# Reading a nanobody interface on DHRS6, one substitution at a time

The starting design is a nanobody that sits on dehydrogenase/reductase SDR family member 6 (DHRS6), an enzyme of the short-chain dehydrogenase family. All structures and outcomes here come from computation, not from experiments, so every statement about binding is a prediction. Residues are numbered sequentially along each chain shown.

Target sequence: MNDFFSGKVFLVTGASSGIGESVTLKLNALGAKVIAVGRNRERLEKVREKSQFPHHIFSEVKELAENIETMSSYVQALKDRYGKMQGLAWCAGISDIVPLRSLSYEGIKDTFAINYFSPLMMAKAFSDRRVNNNAGSSMVFVSSVAAQLCDRGHTEYAGSKAALCASIRCIAKELAPSRIRANCVLPSTIDTPLTTAMVEKYNTEHQQYPMGIGAVDDVSEMIIFLLSDKSAWITAQNYVVDCGSF

Starting nanobody sequence: QVQLQESGGGLVQAGGSLRVSCAASGRLLSHYDVAWFRQAPGKEREFLAAMSPMLLTKYGDSVRGRFTISRDYAKNSVDLQLDGLRPEDTAVYYCAATDQDIDPTLLEELDYWGQGTQVTVSS

This is the structural model for those sequences.
Amino acid sequence: MNDFFSGKVFLVTGASSGIGESVTLKLNALGAKVIAVGRNRERLEKVREKSQFPHHIFSEVKELAENIETMSSYVQALKDRYGKMQGLAWCAGISDIVPLRSLSYEGIKDTFAINYFSPLMMAKAFSDRRVNNNAGSSMVFVSSVAAQLCDRGHTEYAGSKAALCASIRCIAKELAPSRIRANCVLPSTIDTPLTTAMVEKYNTEHQQYPMGIGAVDDVSEMIIFLLSDKSAWITAQNYVVDCGSF
Amino acid sequence: QVQLQESGGGLVQAGGSLRVSCAASGRLLSHYDVAWFRQAPGKEREFLAAMSPMLLTKYGDSVRGRFTISRDYAKNSVDLQLDGLRPEDTAVYYCAATDQDIDPTLLEELDYWGQGTQVTVSS
Repeated sequence: MNDFFSGKVFLVTGASSGIGESVTLKLNALGAKVIAVGRNRERLEKVREKSQFPHHIFSEVKELAENIETMSSYVQALKDRYGKMQGLAWCAGISDIVPLRSLSYEGIKDTFAINYFSPLMMAKAFSDRRVNNNAGSSMVFVSSVAAQLCDRGHTEYAGSKAALCASIRCIAKELAPSRIRANCVLPSTIDTPLTTAMVEKYNTEHQQYPMGIGAVDDVSEMIIFLLSDKSAWITAQNYVVDCGSF
Repeated sequence: QVQLQESGGGLVQAGGSLRVSCAASGRLLSHYDVAWFRQAPGKEREFLAAMSPMLLTKYGDSVRGRFTISRDYAKNSVDLQLDGLRPEDTAVYYCAATDQDIDPTLLEELDYWGQGTQVTVSS
């Protein structure tokens, strides 16, 4: 049994649903303390209630797309309350399809705020030696296959996720001498409450997913690996997790 | 905070059509799951249709093939085209929205609701 996670503090954004919820629950089951950040207190409490060790999950309600300029102060306050952090999983984000003729600066700005500006400033905040555990600390950011697929209507979404991939790679190279790692995971369509409700016949009709639509756990297992000491020589990478669909 | 306003209801004869619209202020609906429900007098609120930000759609069994959901980016609205209307379609029609990764077909999961628009189908 690997005790790496036991007693260590992890920060997870987007923790109230989907990949972030799965990461939170997996870290908790491994004995970690989790600072679970989301926009909805009730949904965060539901995640905490179904966890194996609820007293090791610390729910934090925050709109990460707002007041981005204060991210370092916010993360310092979390460190002061909960201790230095071993890892970060950035799972917050939004997606959309908007035709070129309908693109607006307001829409682009909203998308970039949560998908790019906020995680970039979080990476900066986490990199402060007073915040993290130095050598062996790891950051993982959820991007998307859309960053590489670049399909019609994905202009602002794919652009924001591609920007994230590029910038995290730059940051990872700056932090490598300190043995602080940063990687992105690029999922395809996964089975969430939304996609379960709305995509049930999609795969059988289109054959785009050779191994079926993935579960949130298929992505979160990769995230856990990248947060662990088992990936100590891995940084600055973009890992597509898409069942071979692209 | 997003605020939702339905419009387009009214009186129509059986077999007719109406378009109801869910317009938003405060936020762009392109980032939201949007769902339509209806409630007839004395009945529970019924799921009709939903559309995700990625344009996935779902329809309730009672309206499949007759109703069509669509986004209008210029008007910042999500519309429901009601075709082949029957007297039993008479109800108040509500739109609802969420920007969280949840099942938008479930009443209890939706964060923002409009006030509703009345659709009345005469025989």

All three CDRs of the nanobody touched the target. In CDR1, R27 formed a salt bridge with target E66, L28 packed on E106, and H31 packed on I94 and hydrogen-bonded to D96. In CDR2, P53 made a backbone-to-backbone hydrogen bond with I97, M54 covered a patch from S95 to I97 plus H154 and Y157, and L56 reached M198. The framework residue Y73 added a hydrogen bond to the backbone of I97. In CDR3, D99 paired with R39 and E109 with R43, both through salt bridges, while P104 rested on L194. The target therefore offered basic residues to CDR3, acidic ones to CDR1, and a partly nonpolar surface to CDR2.

This design was the first reference. Each candidate below was compared with the reference of its moment.

## M54L

This candidate changed one CDR2 residue, M54, to leucine. The substitution was predicted to be tolerated, with affinity essentially unchanged, and the reference stayed as it was. M54 had packed on target S95, D96, I97, H154 and Y157. L54 kept the first three but lost H154 and Y157. Leucine is also nonpolar, which may be why the shorter reach cost so little.

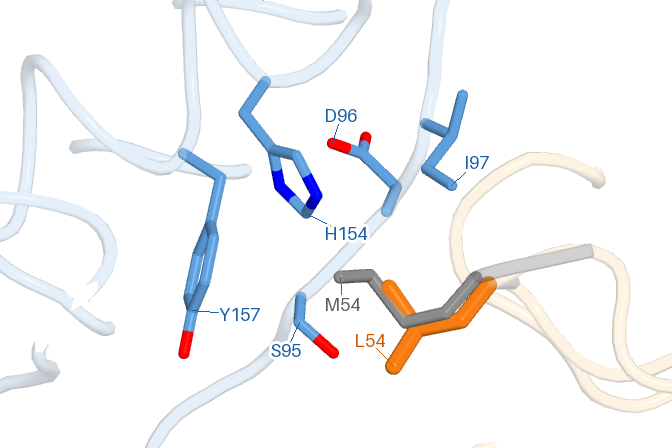
Close-up of M54L, with the old side chain in gray, the new one in orange and target residues S95, D96, I97, H154 and Y157 in blue. Dashes in these pictures mark polar contacts in a single prediction; the text counts only contacts that most of the models share.

## S30R/P53G

Here a CDR1 serine became arginine and a CDR2 proline became glycine. The pair was predicted to bind more tightly, a plain improvement, and became the new reference. S30 had only grazed target S95, D96 and V98. R30 packed on D96 and V98 and formed salt bridges with D96 and E156. At position 53, the packing on D96 disappeared, but the backbone hydrogen bond with I97 survived. Nearby, L28 and H31 now packed on D110, and H31 hydrogen-bonded to T111, while M54 lost Y157. A positive charge facing two acidic residues is a likely contributor, although the two substitutions were not tested apart.

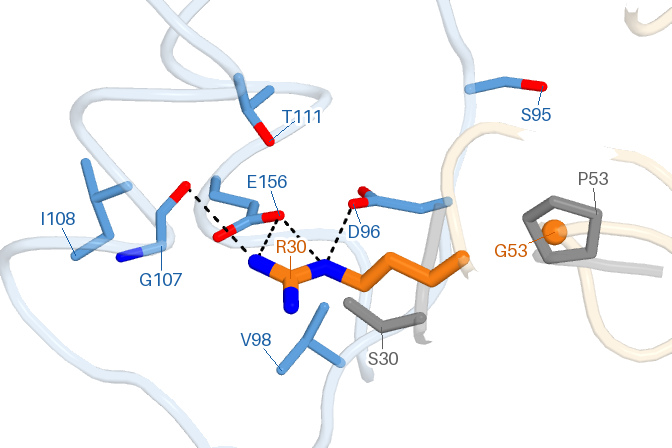
Close-up of S30R and P53G, with target residues S95, D96, V98, G107, I108, T111 and E156.

## Y32A/M54F

The next candidate replaced Y32 in CDR1 with alanine and M54 in CDR2 with phenylalanine. It was predicted to bind far more weakly, so the reference was kept. In the reference, Y32 packed on and hydrogen-bonded to target R39, and M54 packed on S95, D96, I97 and H154. The model of the candidate was too uncertain for its new contacts to be read. Alanine has neither the ring nor the hydroxyl of tyrosine, so a lost hold on R39 may have contributed. The share due to M54F remains unknown.

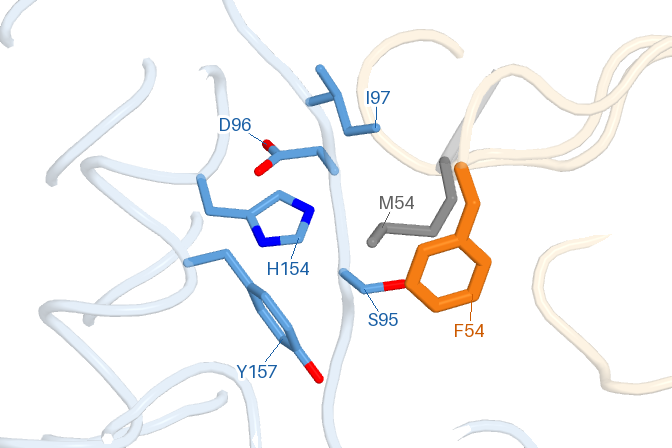
Close-up of M54F, with target residues S95, D96, I97, H154 and Y157.

## K58V

This candidate exchanged a CDR2 lysine for valine. The change was predicted to diminish binding, and the reference did not move. K58 had only skimmed target L194, whereas V58 packed on both L194 and A197. Elsewhere, M54 regained Y157, and Q100 packed on R43 and hydrogen-bonded to S16. Against that, R30 no longer packed on D96, H31 left T111, and T98 lost its hydrogen bond to R43. The better local packing does not explain the decline, and the scattered losses account for it only loosely.

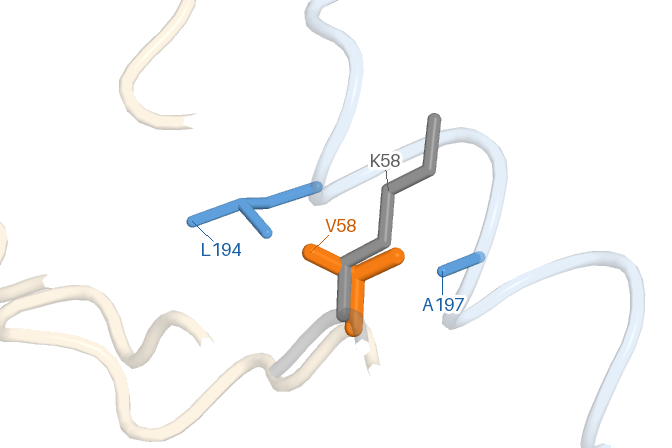
Close-up of K58V, with target residues L194 and A197.

## P104T

In CDR3, P104 was changed to threonine. Predicted affinity decreased sharply, and the reference was retained. P104 had packed on target L194; T104 packed on T192 instead. M54 picked up Y157 again, without rescuing the candidate. Proline offers a nonpolar surface to a leucine, and threonine is more polar, so the lost match with L194 is a reasonable, though partial, explanation for so large a drop.

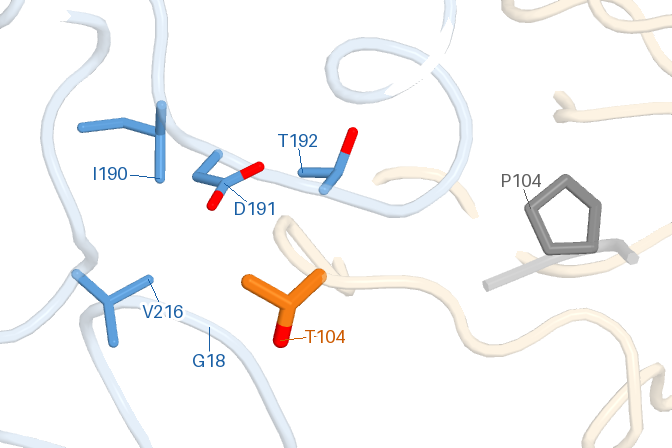
Close-up of P104T, with the old binder laid onto the new pose and target residues G18, I190, D191, T192 and V216.

## S52I/L56M

Two CDR2 residues changed together: S52 to isoleucine and L56 to methionine. The candidate was predicted to bind far more weakly, leaving the reference in place. S52 had made only marginal contact with target L194, while L56 packed on L194, T195 and M198. No reliable placement emerged for the new side chains, so their contacts cannot be compared. Isoleucine is much bulkier than serine and may have fitted poorly, but the pair does not show which substitution did the harm.

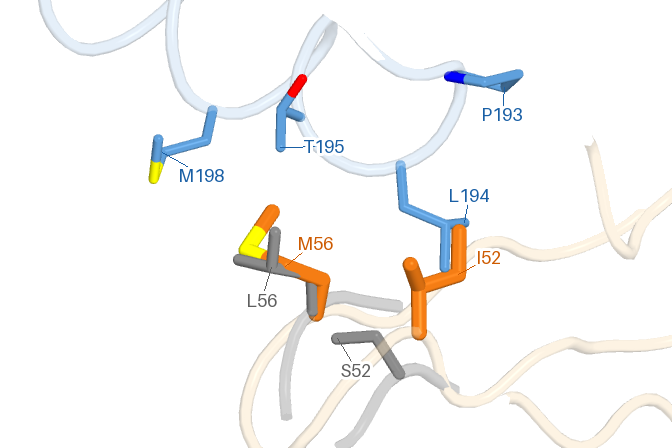
Close-up of L56M and S52I, with the variant laid onto the earlier design's pose and target residues P193, L194, T195 and M198.

## R27L/Q100Y

This candidate put leucine at R27 in CDR1 and tyrosine at Q100 in CDR3. The combination was predicted to be severely damaging, and the reference stood. R27 had formed a salt bridge with target E66, despite lying near the like-charged R39; L27 had no stable contact with the target. Q100 had packed on I94 and hydrogen-bonded to S95, including its backbone, whereas Y100 packed on S17 and R43. R30 and H31 also lost contacts, with D96 and with D110 and T111 respectively. Leucine cannot replace a charge pair, which may explain part of the loss; the role of Q100Y was not isolated.

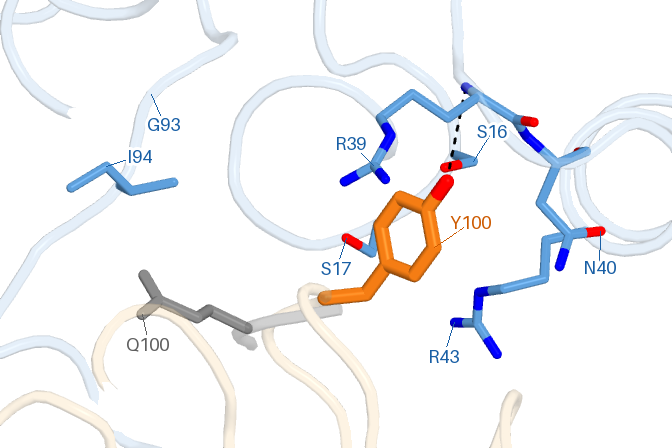
Close-up of Q100Y, with target residues S16, S17, R39, N40, R43, G93 and I94.

## L56I

L56 in CDR2 was changed to isoleucine, on its own. Predicted affinity held level, and the reference was unchanged. Both side chains packed on target L194, T195 and M198, and K58 gained packing on L194. Leucine and isoleucine are equal in size and both nonpolar, which fits the neutral result.

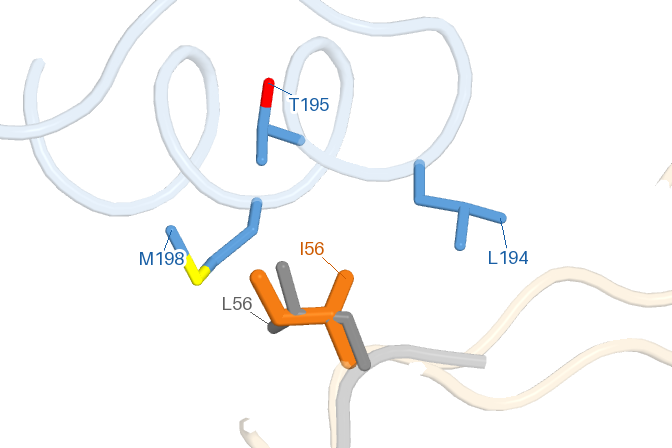
Close-up of L56I, with target residues L194, T195 and M198.

## Y32E/D99Y

Here Y32 in CDR1 became glutamate and D99 in CDR3 became tyrosine. The pair was predicted to weaken binding, and the reference was kept. The two positions roughly traded roles around target R39. E32 now formed the salt bridge that D99 had provided, while Y99 packed on R39 and N40 and hydrogen-bonded to the backbone of R39. R30 lost its packing on D96 and V98, and H31 lost its hydrogen bond to T111. Since R39 still had an acidic partner, the decline may owe more to those losses in CDR1 than to missing charge.

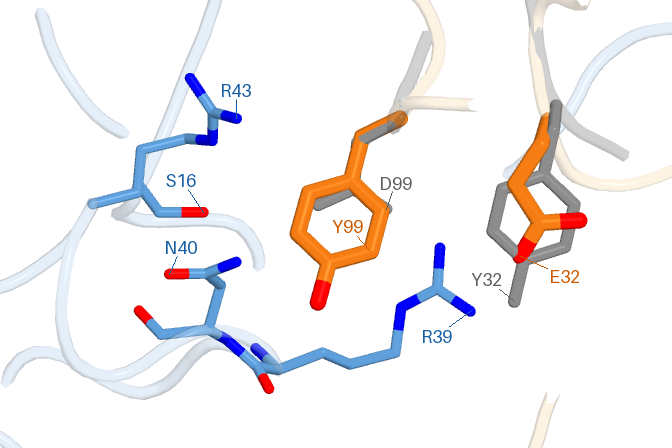
Close-up of D99Y and Y32E, with target residues S16, R39, N40 and R43.

## H31N/G53A

This candidate combined asparagine at H31 in CDR1 with alanine at G53 in CDR2. It was predicted to bind more weakly, so nothing was carried forward. H31 had packed on target I94, D110 and T111 and hydrogen-bonded to T111. N31 kept I94 and hydrogen-bonded to D96, but abandoned D110 and T111. A53 preserved the backbone hydrogen bond with I97. R30 also lost its packing on D96. Asparagine is smaller than histidine, which may explain the reduced coverage at position 31, yet G53A cannot be cleared of blame.

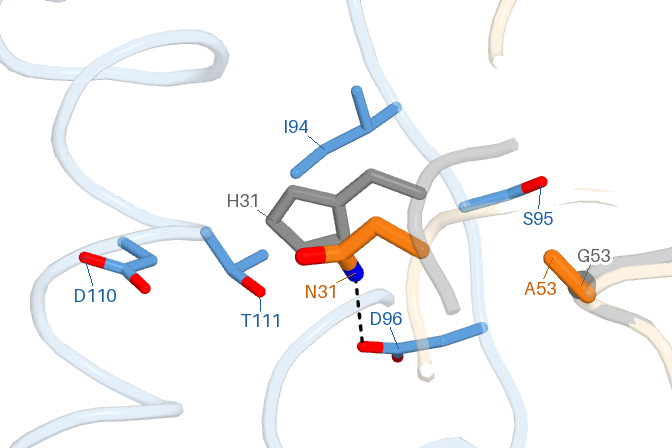
Close-up of H31N and G53A, with target residues I94, S95, D96, D110 and T111.

## L28H/H31F

Two CDR1 residues were altered: L28 to histidine and H31 to phenylalanine. Predicted affinity fell a long way, and the reference remained. L28 had packed on target G107 and D110; H28 found no lasting contact. F31 packed on I94, D96, G107 and D110 but lost T111, including the hydrogen bond, which its side chain cannot make. R27 also lost its salt bridge with E66, and Q100 its packing on I94. The damage therefore spread beyond the altered residues, and the two substitutions cannot be separated.

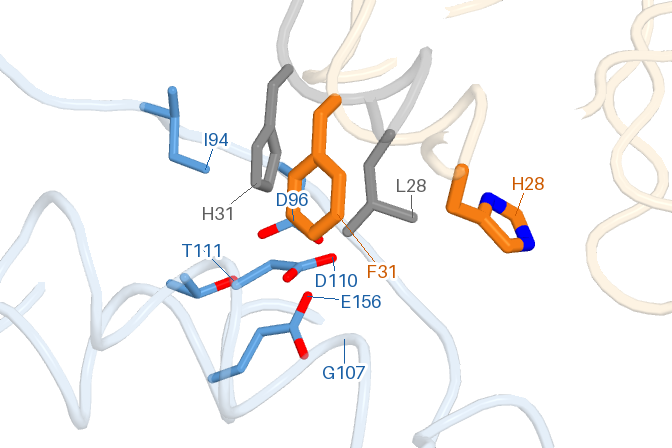
Close-up of H31F and L28H, with target residues I94, D96, G107, D110, T111 and E156.

## M54L/K58A

M54L returned, now alongside alanine at K58, also in CDR2. The pair was predicted to diminish binding, and the reference was not replaced. L54 packed on target S95, D96, I97 and T189, without H154. A58 packed on Y202, as did F47. R30, however, lost both its packing on and its salt bridge with D96, and L56 lost M198. Losing that charge pair is a plausible cost. M54L alone had been neutral in the original design, but that does not settle its effect here.

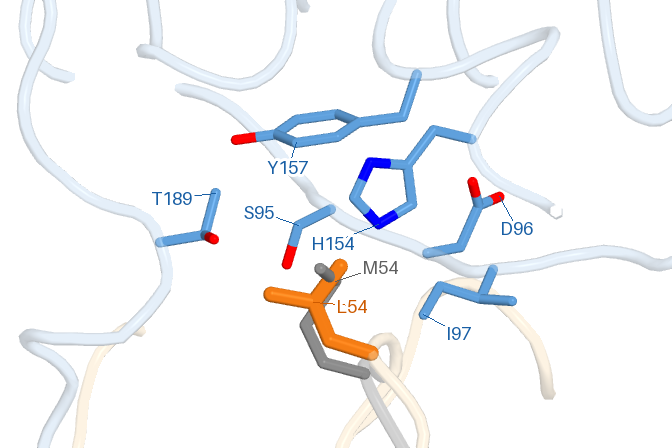
Close-up of M54L, with target residues S95, D96, I97, H154, Y157 and T189.

## G53E

This candidate placed glutamate at G53 in CDR2. The substitution was predicted to be damaging, to a plain rather than large degree, and the reference held. E53 packed on and hydrogen-bonded to target S95 while keeping the backbone hydrogen bond with I97. Meanwhile H31 lost its packing on D110 and T111, and M54 lost H154. A negative charge may also be unwelcome near the acidic D96, so the new contacts did not translate into a predicted gain.

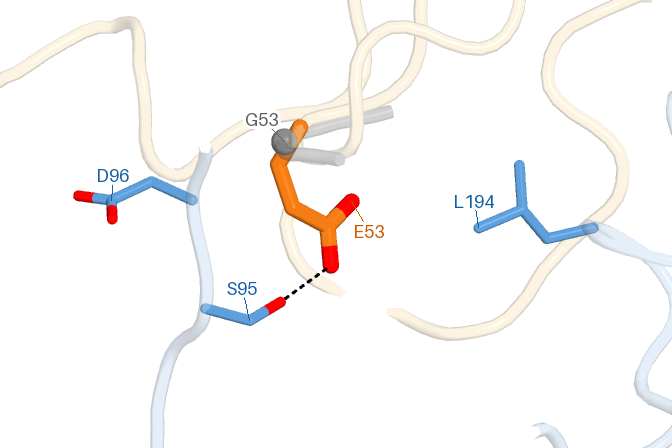
Close-up of G53E, with target residues S95, D96 and L194.

## T98V

T98 in CDR3 was changed to valine. The substitution was predicted to strengthen binding, a plain improvement, and it was carried forward into a new reference. T98 had hydrogen-bonded to target R43; V98 touched that residue only lightly. Q100 lost its hydrogen bond to S95 but kept the one to the S95 backbone. On contacts alone this looks like a loss, so the interface does not explain the result.

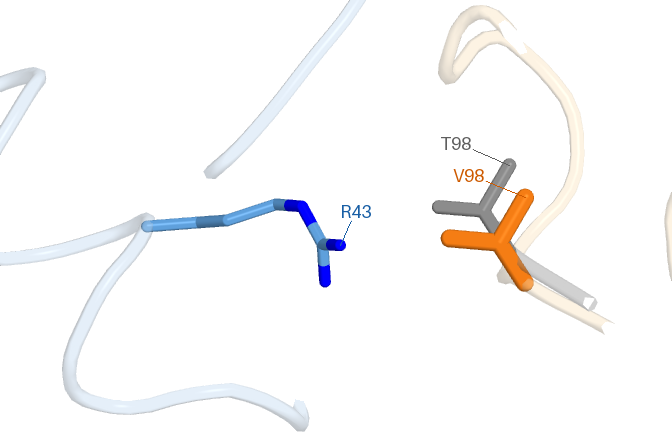
Close-up of T98V, with target residue R43.

## D99M/I102L

Both substitutions lay in CDR3: D99 to methionine and I102 to leucine. The candidate was predicted to bind more weakly, and the T98V design stayed the reference. D99 had formed a salt bridge with target R39; M99 could only pack on it. L102 packed on S17 and R43, just as I102 had. H31 gained a hydrogen bond to D96 and Q100 one to S95, without offsetting the decline. The uncharged methionine is the likelier weakness, though the two were not tested singly.

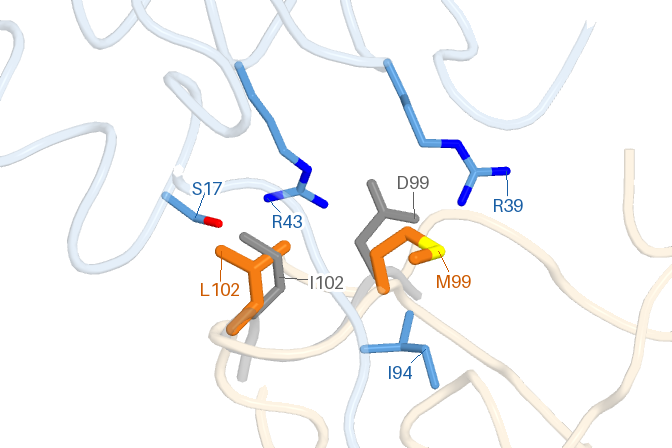
Close-up of I102L and D99M, with target residues S17, R39, R43 and I94.

## The resulting design

The best design carried S30R, P53G and T98V, and its predicted affinity was far higher than that of the starting nanobody.

Final nanobody sequence: QVQLQESGGGLVQAGGSLRVSCAASGRLLRHYDVAWFRQAPGKEREFLAAMSGMLLTKYGDSVRGRFTISRDYAKNSVDLQLDGLRPEDTAVYYCAAVDQDIDPTLLEELDYWGQGTQVTVSS

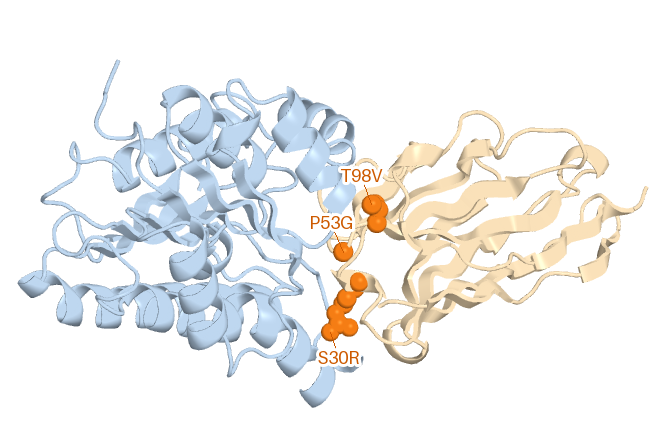
The whole final complex, with the target in pale blue, the binder in pale orange and the side chains that differ from the start as orange spheres.

## What this target wants from a binder

The predictions favor a binder that matches the target's charges. In CDR1, a basic residue at 30 suits D96 and E156, and one at 27 suits E66. In CDR3, an acidic residue at 99 suits R39. Support for each is tempered by substitutions made in pairs. E109 and D111 also pair with R43 but were never varied.

Nonpolar side chains appear to suit the CDR2 and CDR3 contacts. Position 56 accepts leucine or isoleucine against L194, T195 and M198, and position 104 favors proline over threonine. Position 54 works with methionine, and leucine was neutral in the original design. Position 98 favors valine, for reasons the contacts do not reveal.

At 53, glycine is favored over glutamate; the backbone hydrogen bond with I97 persisted with every residue tried there. Lysine at 58 is favored over valine, despite its slight contact. Histidine at 31, leucine at 28 and tyrosine at 32 look worth keeping, although all were tested only in pairs.

The main things to avoid are removing a charge that already has a partner, adding a negative charge near D96, and counting a new local contact as a gain when it disturbs CDR1.